Interviewer: Two sequences to begin with. The target, a STAS domain-containing protein from Nocardioides, possibly one domain of a longer chain: MQERPLSSAYDPDTRTLAFSGTVDETSLDVFRADIAAAGTPVVIDLSDVDYFPSVAIAALIGATRSDDGSASSELLAAEGTVAQRVLRICGLPHRTS
The starting binder, a nanobody: QVQLVESGGGLVQPGGSLRLSCVASGFTLGNDIVNWFRQAPGKEREFVAGVILLENFTYYADSVKGRFTVSRDDAKNTVYLQMNSLKPEDTGVYYCKRFNPDTDVELWGQGTQVTVSS
Where on the target does this nanobody sit?

Designer: It sits on a mostly greasy surface built from helical segments, with S54, V55, I57, A58 and I61 on one side and R85, V86, I89 and C90 on the other. Nearby loops add G91, L92 and the positively charged R65. All three CDRs take part, along with a few framework residues. Residue numbers simply count along each chain, so they don't follow an antibody numbering scheme.

Interviewer: How much of this has been tested at the bench?

Designer: None of it. The structures and the verdicts on binding are computed, with no experiment behind them, so whether any of these designs really binds is unknown.

Interviewer: Start in CDR3, at binder residue F99. Should F99->W go into the affinity-maturation round?

Designer: Yes; it is predicted to boost binding by a large margin. In the starting design, F99 rests against the target's I89 alone. W99 still covers I89 and also reaches V86 and C90. The likely reason is size: a larger aromatic ring can bury more of this greasy patch. W99 is carried forward, and that design becomes the template.

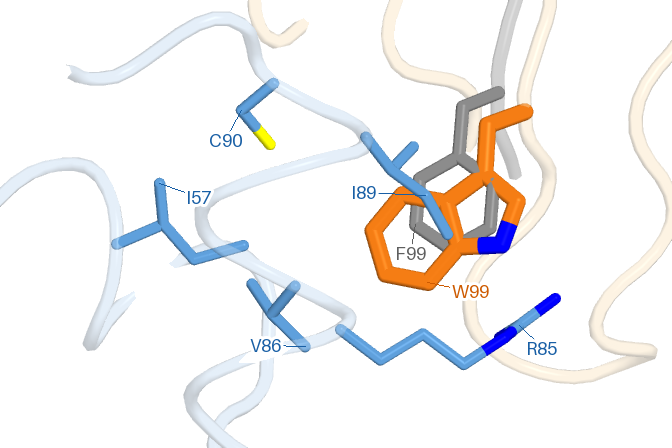
Close-up of F99->W, with the old side chain in gray, the new one in orange and target residues I57, R85, V86, I89 and C90 in blue. Each close-up shows one of several predicted models, with close polar atoms joined by dashes; the discussion ignores those that don't recur across predictions.

Interviewer: Also in CDR3, D104->I. A gain or a loss for binding?

Designer: A loss in the prediction, and a large one. D104 forms a salt bridge with the target's R85. Isoleucine has no charge to offer that arginine, which probably explains much of the drop. The model doesn't place I104 reliably, so its new surroundings can't be read in detail. The template keeps D104.

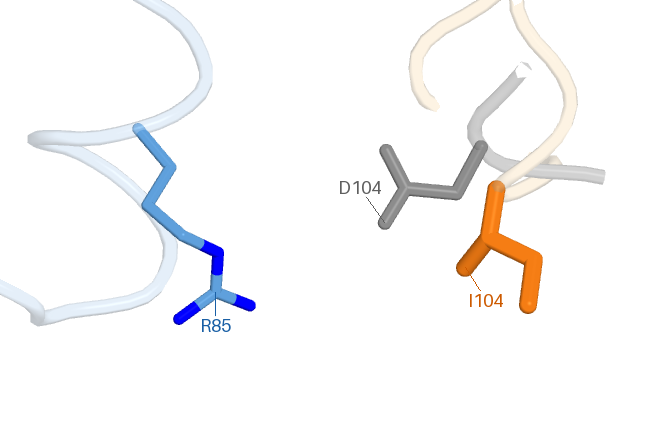
Close-up of D104->I, with target residue R85 drawn.

Interviewer: Now CDR2, where F57 lies against A58, I61 and G62 of the target. Rank F57->V against the template: which binds more strongly?

Designer: The variant, by a plain margin, in the model's ranking. V57 keeps A58 and I61 and gives up G62. Some contacts elsewhere go too: I52 leaves S54, E106 leaves I89, and the backbone of Y60 loses its hydrogen bond to R65. The contact list therefore doesn't explain the gain; perhaps the smaller side chain simply fits better here. V57 joins W99 in the template.

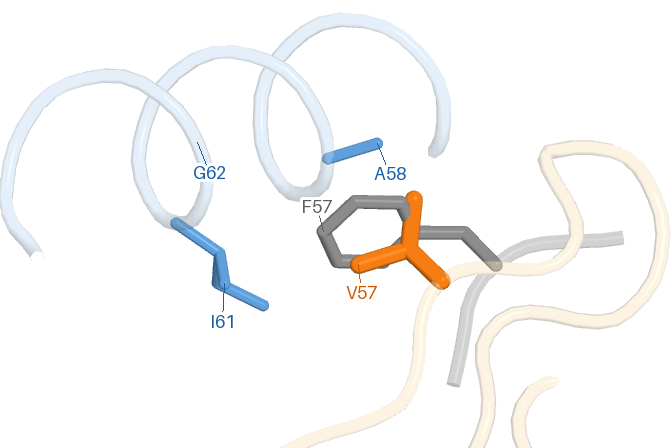
Close-up of F57->V, with target residues A58, I61 and G62 drawn.

Interviewer: Next door is T58. Does T58->N improve or worsen binding to the target?

Designer: Neither, as far as the prediction goes; it looks neutral. T58 only grazes the target's I61, and N58 has no lasting contact at all. With so little resting on this side chain, a swap between two small polar residues probably has little to disturb. The template stays as it is.

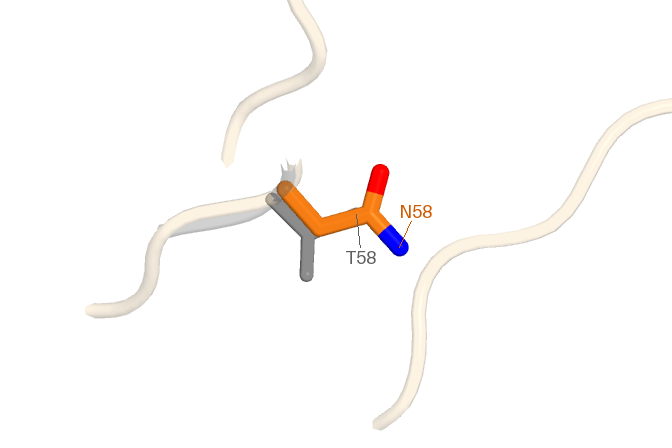
Close-up of T58->N, with no target residue close enough to be drawn.

Interviewer: A double substitution in CDR2, I52->V/E55->R. Compare it with the template: which binds the target more tightly?

Designer: The template, by a plain margin, according to the model. I52 covers I57 and A58, while V52 holds only A58. E55 lies against V55 and A58; R55 keeps A58, drops V55 and forms a salt bridge with the target's E25. I33 also picks up I57. The new charge pair evidently doesn't make up for the rest, but the two changes came together, so the loss can't be assigned to either. Both are dropped.

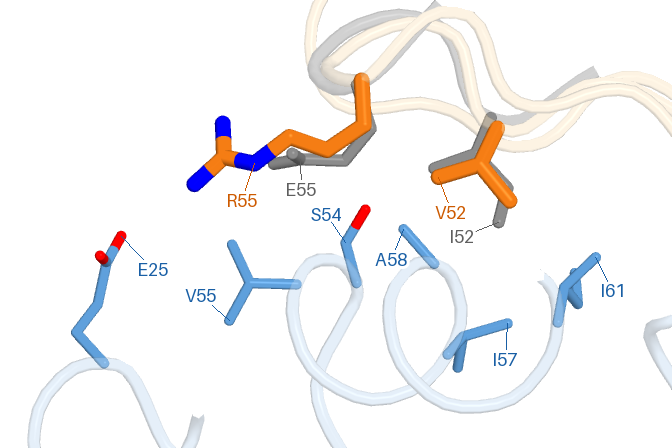
Close-up of I52->V/E55->R, with target residues E25, S54, V55, I57, A58 and I61 drawn.

Interviewer: Another pair, N35->R in CDR1 with Y59->P in CDR2. Should N35->R/Y59->P go into the affinity-maturation round?

Designer: No; it is predicted to undermine binding severely. Y59 touches I61, C90 and L92, and its side chain hydrogen-bonds to the backbone of C90. P59 manages only faint contact with C90 and G91. N35 has light contact with I89 and C90, whereas R35 lies against I89. The whole binder also shifts on the target, with some contacts lost and others gained. Proline can't replace tyrosine's ring or its hydrogen bond, which may be part of the trouble, but the pair doesn't show how much each change costs. The template is unchanged.

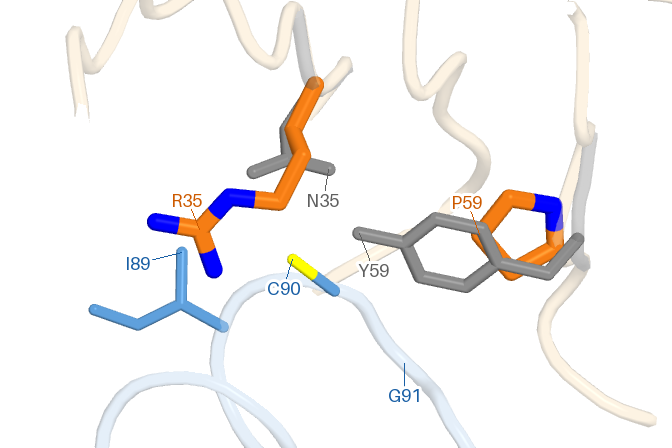
Close-up of N35->R/Y59->P, with the old binder laid onto the new pose and target residues I89, C90 and G91 drawn.

Interviewer: Back to CDR1, and N31, which sits near the target's S54. Is N31->G a gain or a loss?

Designer: Seemingly neither; the prediction calls it a wash. In the current template N31 makes only slight contact with S54, and G31 makes none that lasts. Removing a side chain that does so little probably costs little. The template keeps N31.

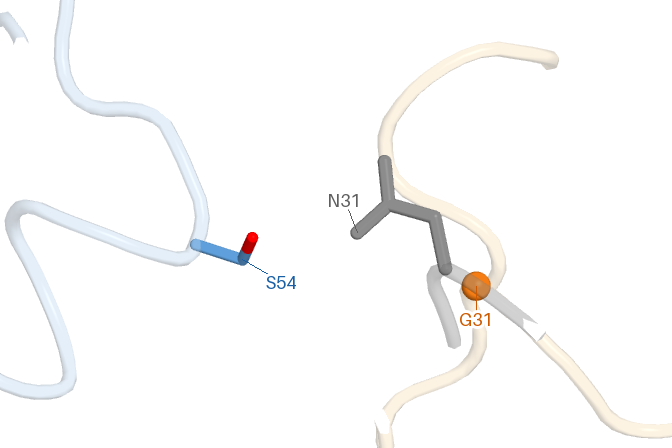
Close-up of N31->G, with target residue S54 drawn.

Interviewer: Position 52 again, this time alone and with a bulkier residue. Rank I52->F against the template.

Designer: The template is predicted to bind more strongly, by a plain margin. That is surprising on contacts alone: F52 keeps I57 and A58 and adds S54, I61 and C90. The one listed loss is I33's contact with C90. Perhaps the larger ring crowds its neighbors, but the contacts don't settle it. I52 stays.

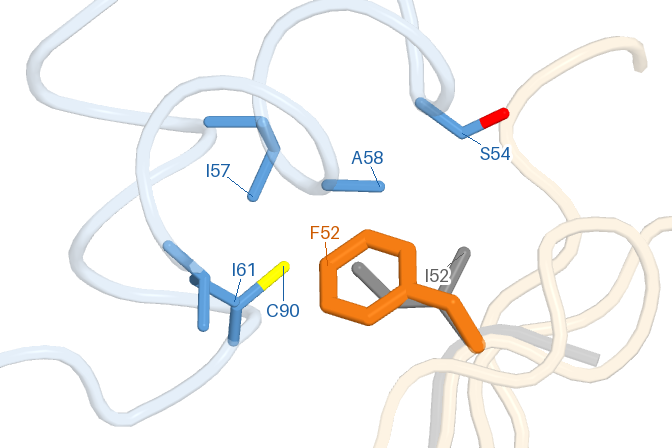
Close-up of I52->F, with target residues S54, I57, A58, I61 and C90 drawn.

Interviewer: And position 104 once more, with an aromatic. Does D104->Y improve or worsen binding?

Designer: It worsens it, by a large margin in the prediction. The salt bridge to R85 disappears, and Y104 has only marginal contact with that arginine. There are gains elsewhere: Y60's backbone bonds to R65, K65's side chain bonds to the backbone of S66, and E106 meets I89. They don't rescue the variant. As with isoleucine, the missing negative charge is the likely cause. D104 remains in the template.

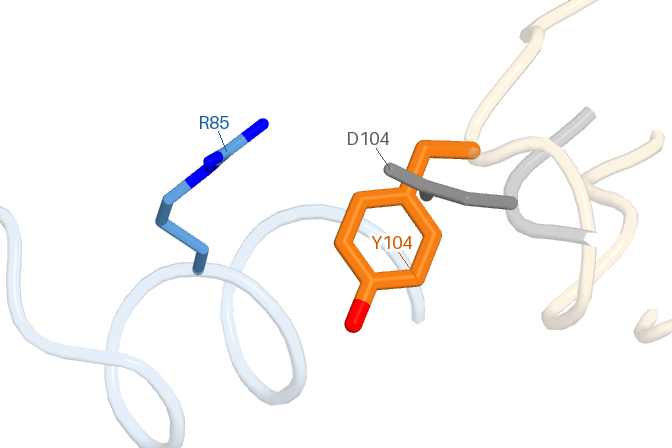
Close-up of D104->Y, with target residue R85 drawn.

Interviewer: P101, in CDR3, lies close to S54. Compare P101->G with the template: which binds more tightly?

Designer: The template, by a plain margin, in the model's estimate. P101 has just a light touch on S54, and G101 has no stable contact, although E106 gains I89. So small a lost contact hardly explains the drop. Glycine is more flexible than proline, which may loosen the loop, but that is a guess. P101 stays.

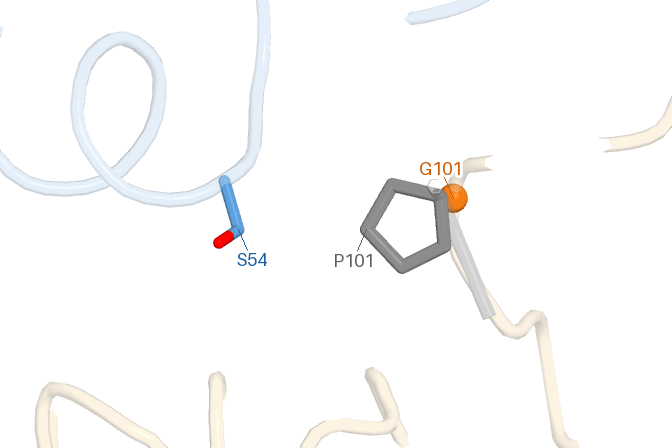
Close-up of P101->G, with target residue S54 drawn.

Interviewer: Y59 by itself now. Should Y59->L go into the affinity-maturation round?

Designer: No; binding is predicted to suffer badly. L59 still covers L92, but contact with I61 and C90 is gone, and so is the side chain's hydrogen bond to the backbone of C90. N35 gains a hydrogen bond to the backbone of I89, which isn't enough. Leucine is greasy but has neither the ring nor the hydroxyl, so tyrosine's mix of the two probably matters here. The template keeps Y59.

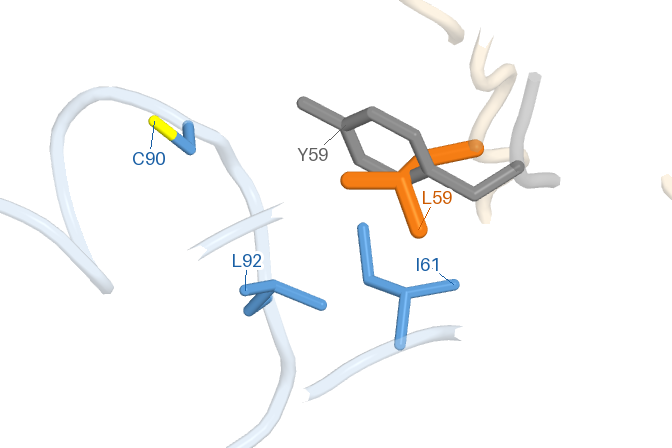
Close-up of Y59->L, with target residues I61, C90 and L92 drawn.

Interviewer: The same position with an acid, alongside a change in CDR1: N35->R/Y59->E. Gain or loss?

Designer: Seemingly a loss, and a large one by the prediction. The model can't place R35 or E59 dependably, so there are no new contacts to interpret. What is given up is clear enough: Y59's hold on I61, C90 and L92. A charged glutamate is probably a poor substitute among those greasy residues, though N35->R may contribute as well. Neither change is kept.

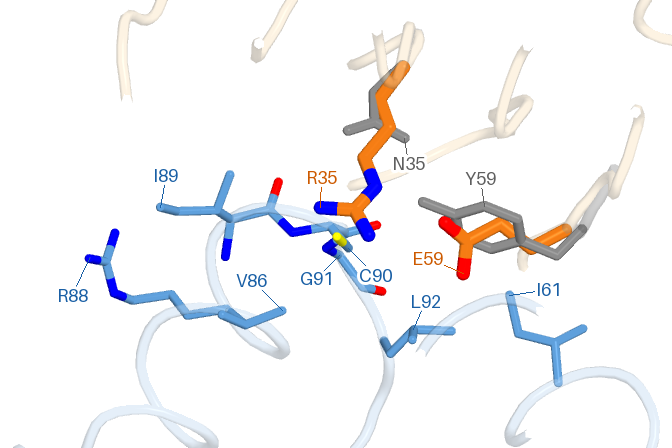
Close-up of N35->R/Y59->E, with the variant laid onto the earlier design's pose and target residues I61, V86, R88, I89, C90, G91 and L92 drawn.

Interviewer: P101 again, with a larger ring. How does P101->H rank against the template?

Designer: They look equivalent in the prediction. H101 reaches Y51 and P53 on the target, while I33 and I52 both gain S54 and E106 gains I89. All that extra contact brings no predicted benefit, and the contacts don't say why. The template still carries P101.

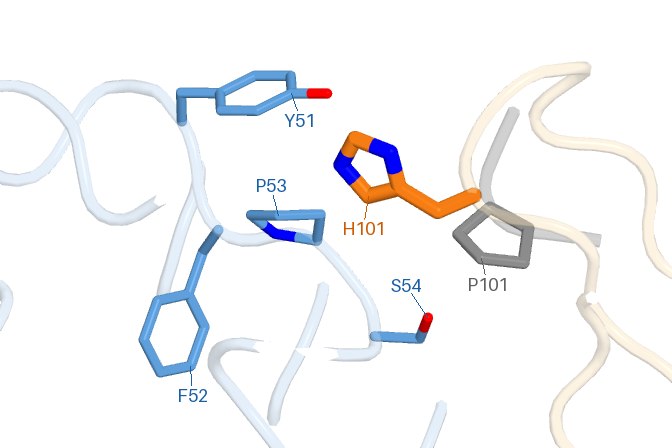
Close-up of P101->H, with target residues Y51, F52, P53 and S54 drawn.

Interviewer: At position 52, the other extreme of size. Does I52->A improve or worsen binding?

Designer: It worsens it, with a large predicted loss. I52 covers I57 and A58, while A52 has no firm contact with the target. I33 moves onto I57 but doesn't make up the difference. Alanine is probably too small to fill the space. I52 stays in place.

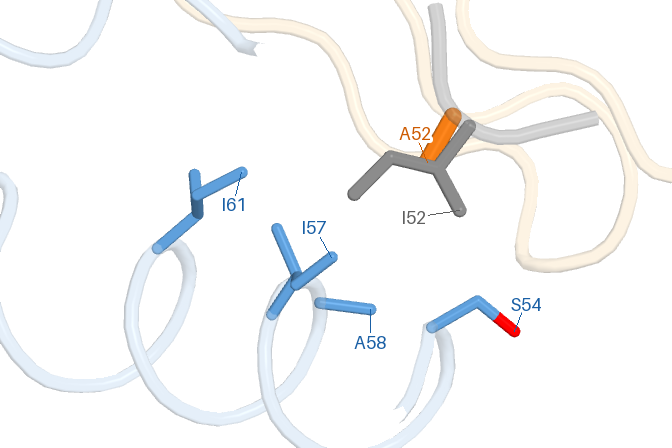
Close-up of I52->A, with target residues S54, I57, A58 and I61 drawn.

Interviewer: I33, in CDR1, rests on C90. Compare I33->T with the template.

Designer: The template is the tighter binder in the prediction, by a plain margin. T33 keeps only a weak contact with C90, while N35 gains a hydrogen bond to the backbone of I89. Threonine is smaller and more polar, which likely suits this greasy spot less well. The template keeps I33.

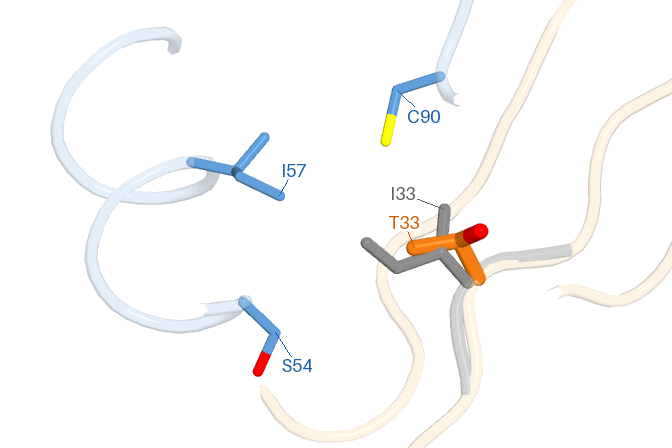
Close-up of I33->T, with target residues S54, I57 and C90 drawn.

Interviewer: A pair across two loops, N35->I in CDR1 and P101->Q in CDR3. Should N35->I/P101->Q go into the affinity-maturation round?

Designer: Yes; it is predicted to improve binding by a plain margin. I35 settles against C90, where N35 made only light contact with I89 and C90. Q101's side chain hydrogen-bonds to the backbone of F52 and S54, and it also touches P53. K97 and E106 both gain contact with I89. A greasy residue facing C90 and a polar one facing exposed backbone both make chemical sense, but neither was tried alone, so the credit stays shared. Both are carried forward.

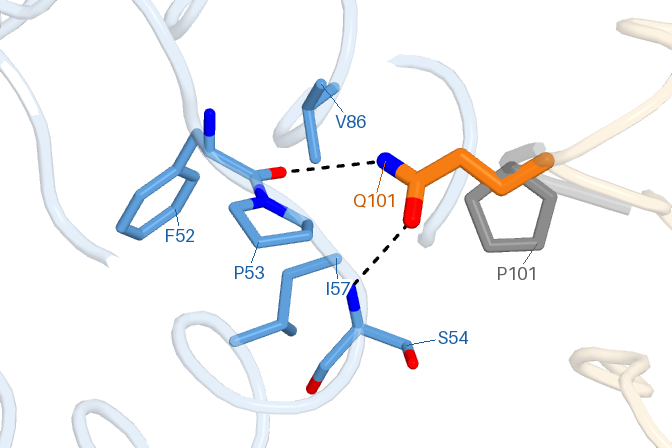
Close-up of P101->Q, with target residues F52, P53, S54, I57 and V86 drawn.

Interviewer: Which design stands as the overall best?

Designer: The one carrying F99->W, F57->V, N35->I and P101->Q, predicted to bind far better than the start. Its sequence: QVQLVESGGGLVQPGGSLRLSCVASGFTLGNDIVIWFRQAPGKEREFVAGVILLENVTYYADSVKGRFTVSRDDAKNTVYLQMNSLKPEDTGVYYCKRWNQDTDVELWGQGTQVTVSS

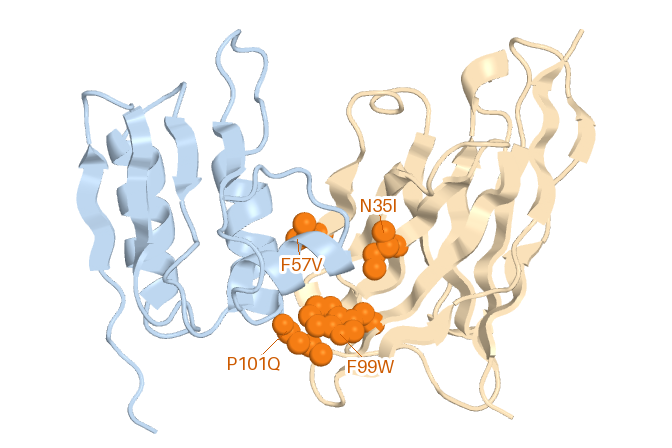
The whole final complex, with the target in pale blue, the binder in pale orange and the side chains that differ from the start as orange spheres.

Interviewer: So what does this target want from a binder?

Designer: The predictions favor greasy side chains of the right size over the helices, plus a few well-placed polar groups. At 99, tryptophan is favored over phenylalanine, across V86, I89 and C90. At 52, isoleucine is favored: alanine and phenylalanine both do worse alone, and valine was tried only alongside E55->R. At 57, valine beats phenylalanine, so bigger is not always better. At 33, isoleucine is preferred to threonine.

Two positions need more specific chemistry. Position 104 wants an aspartate to pair with R85, since both uncharged replacements cost a great deal. Position 59 wants tyrosine, which combines greasy contact with a hydrogen bond to the backbone of C90. Leucine alone loses heavily there, and proline and glutamate fail too, though only in company with N35->R.

Other lessons are softer. Isoleucine at 35 and glutamine at 101 look good together, with their shares unknown. At 101, histidine matches proline and glycine falls behind. Positions 31 and 58 seem tolerant, on one substitution each.

What to avoid, then, is removing the charge at 104, trimming or overfilling position 52, and giving up the tyrosine at 59. Nor should contacts simply be counted: I52->F and P101->H both gain some without any predicted improvement.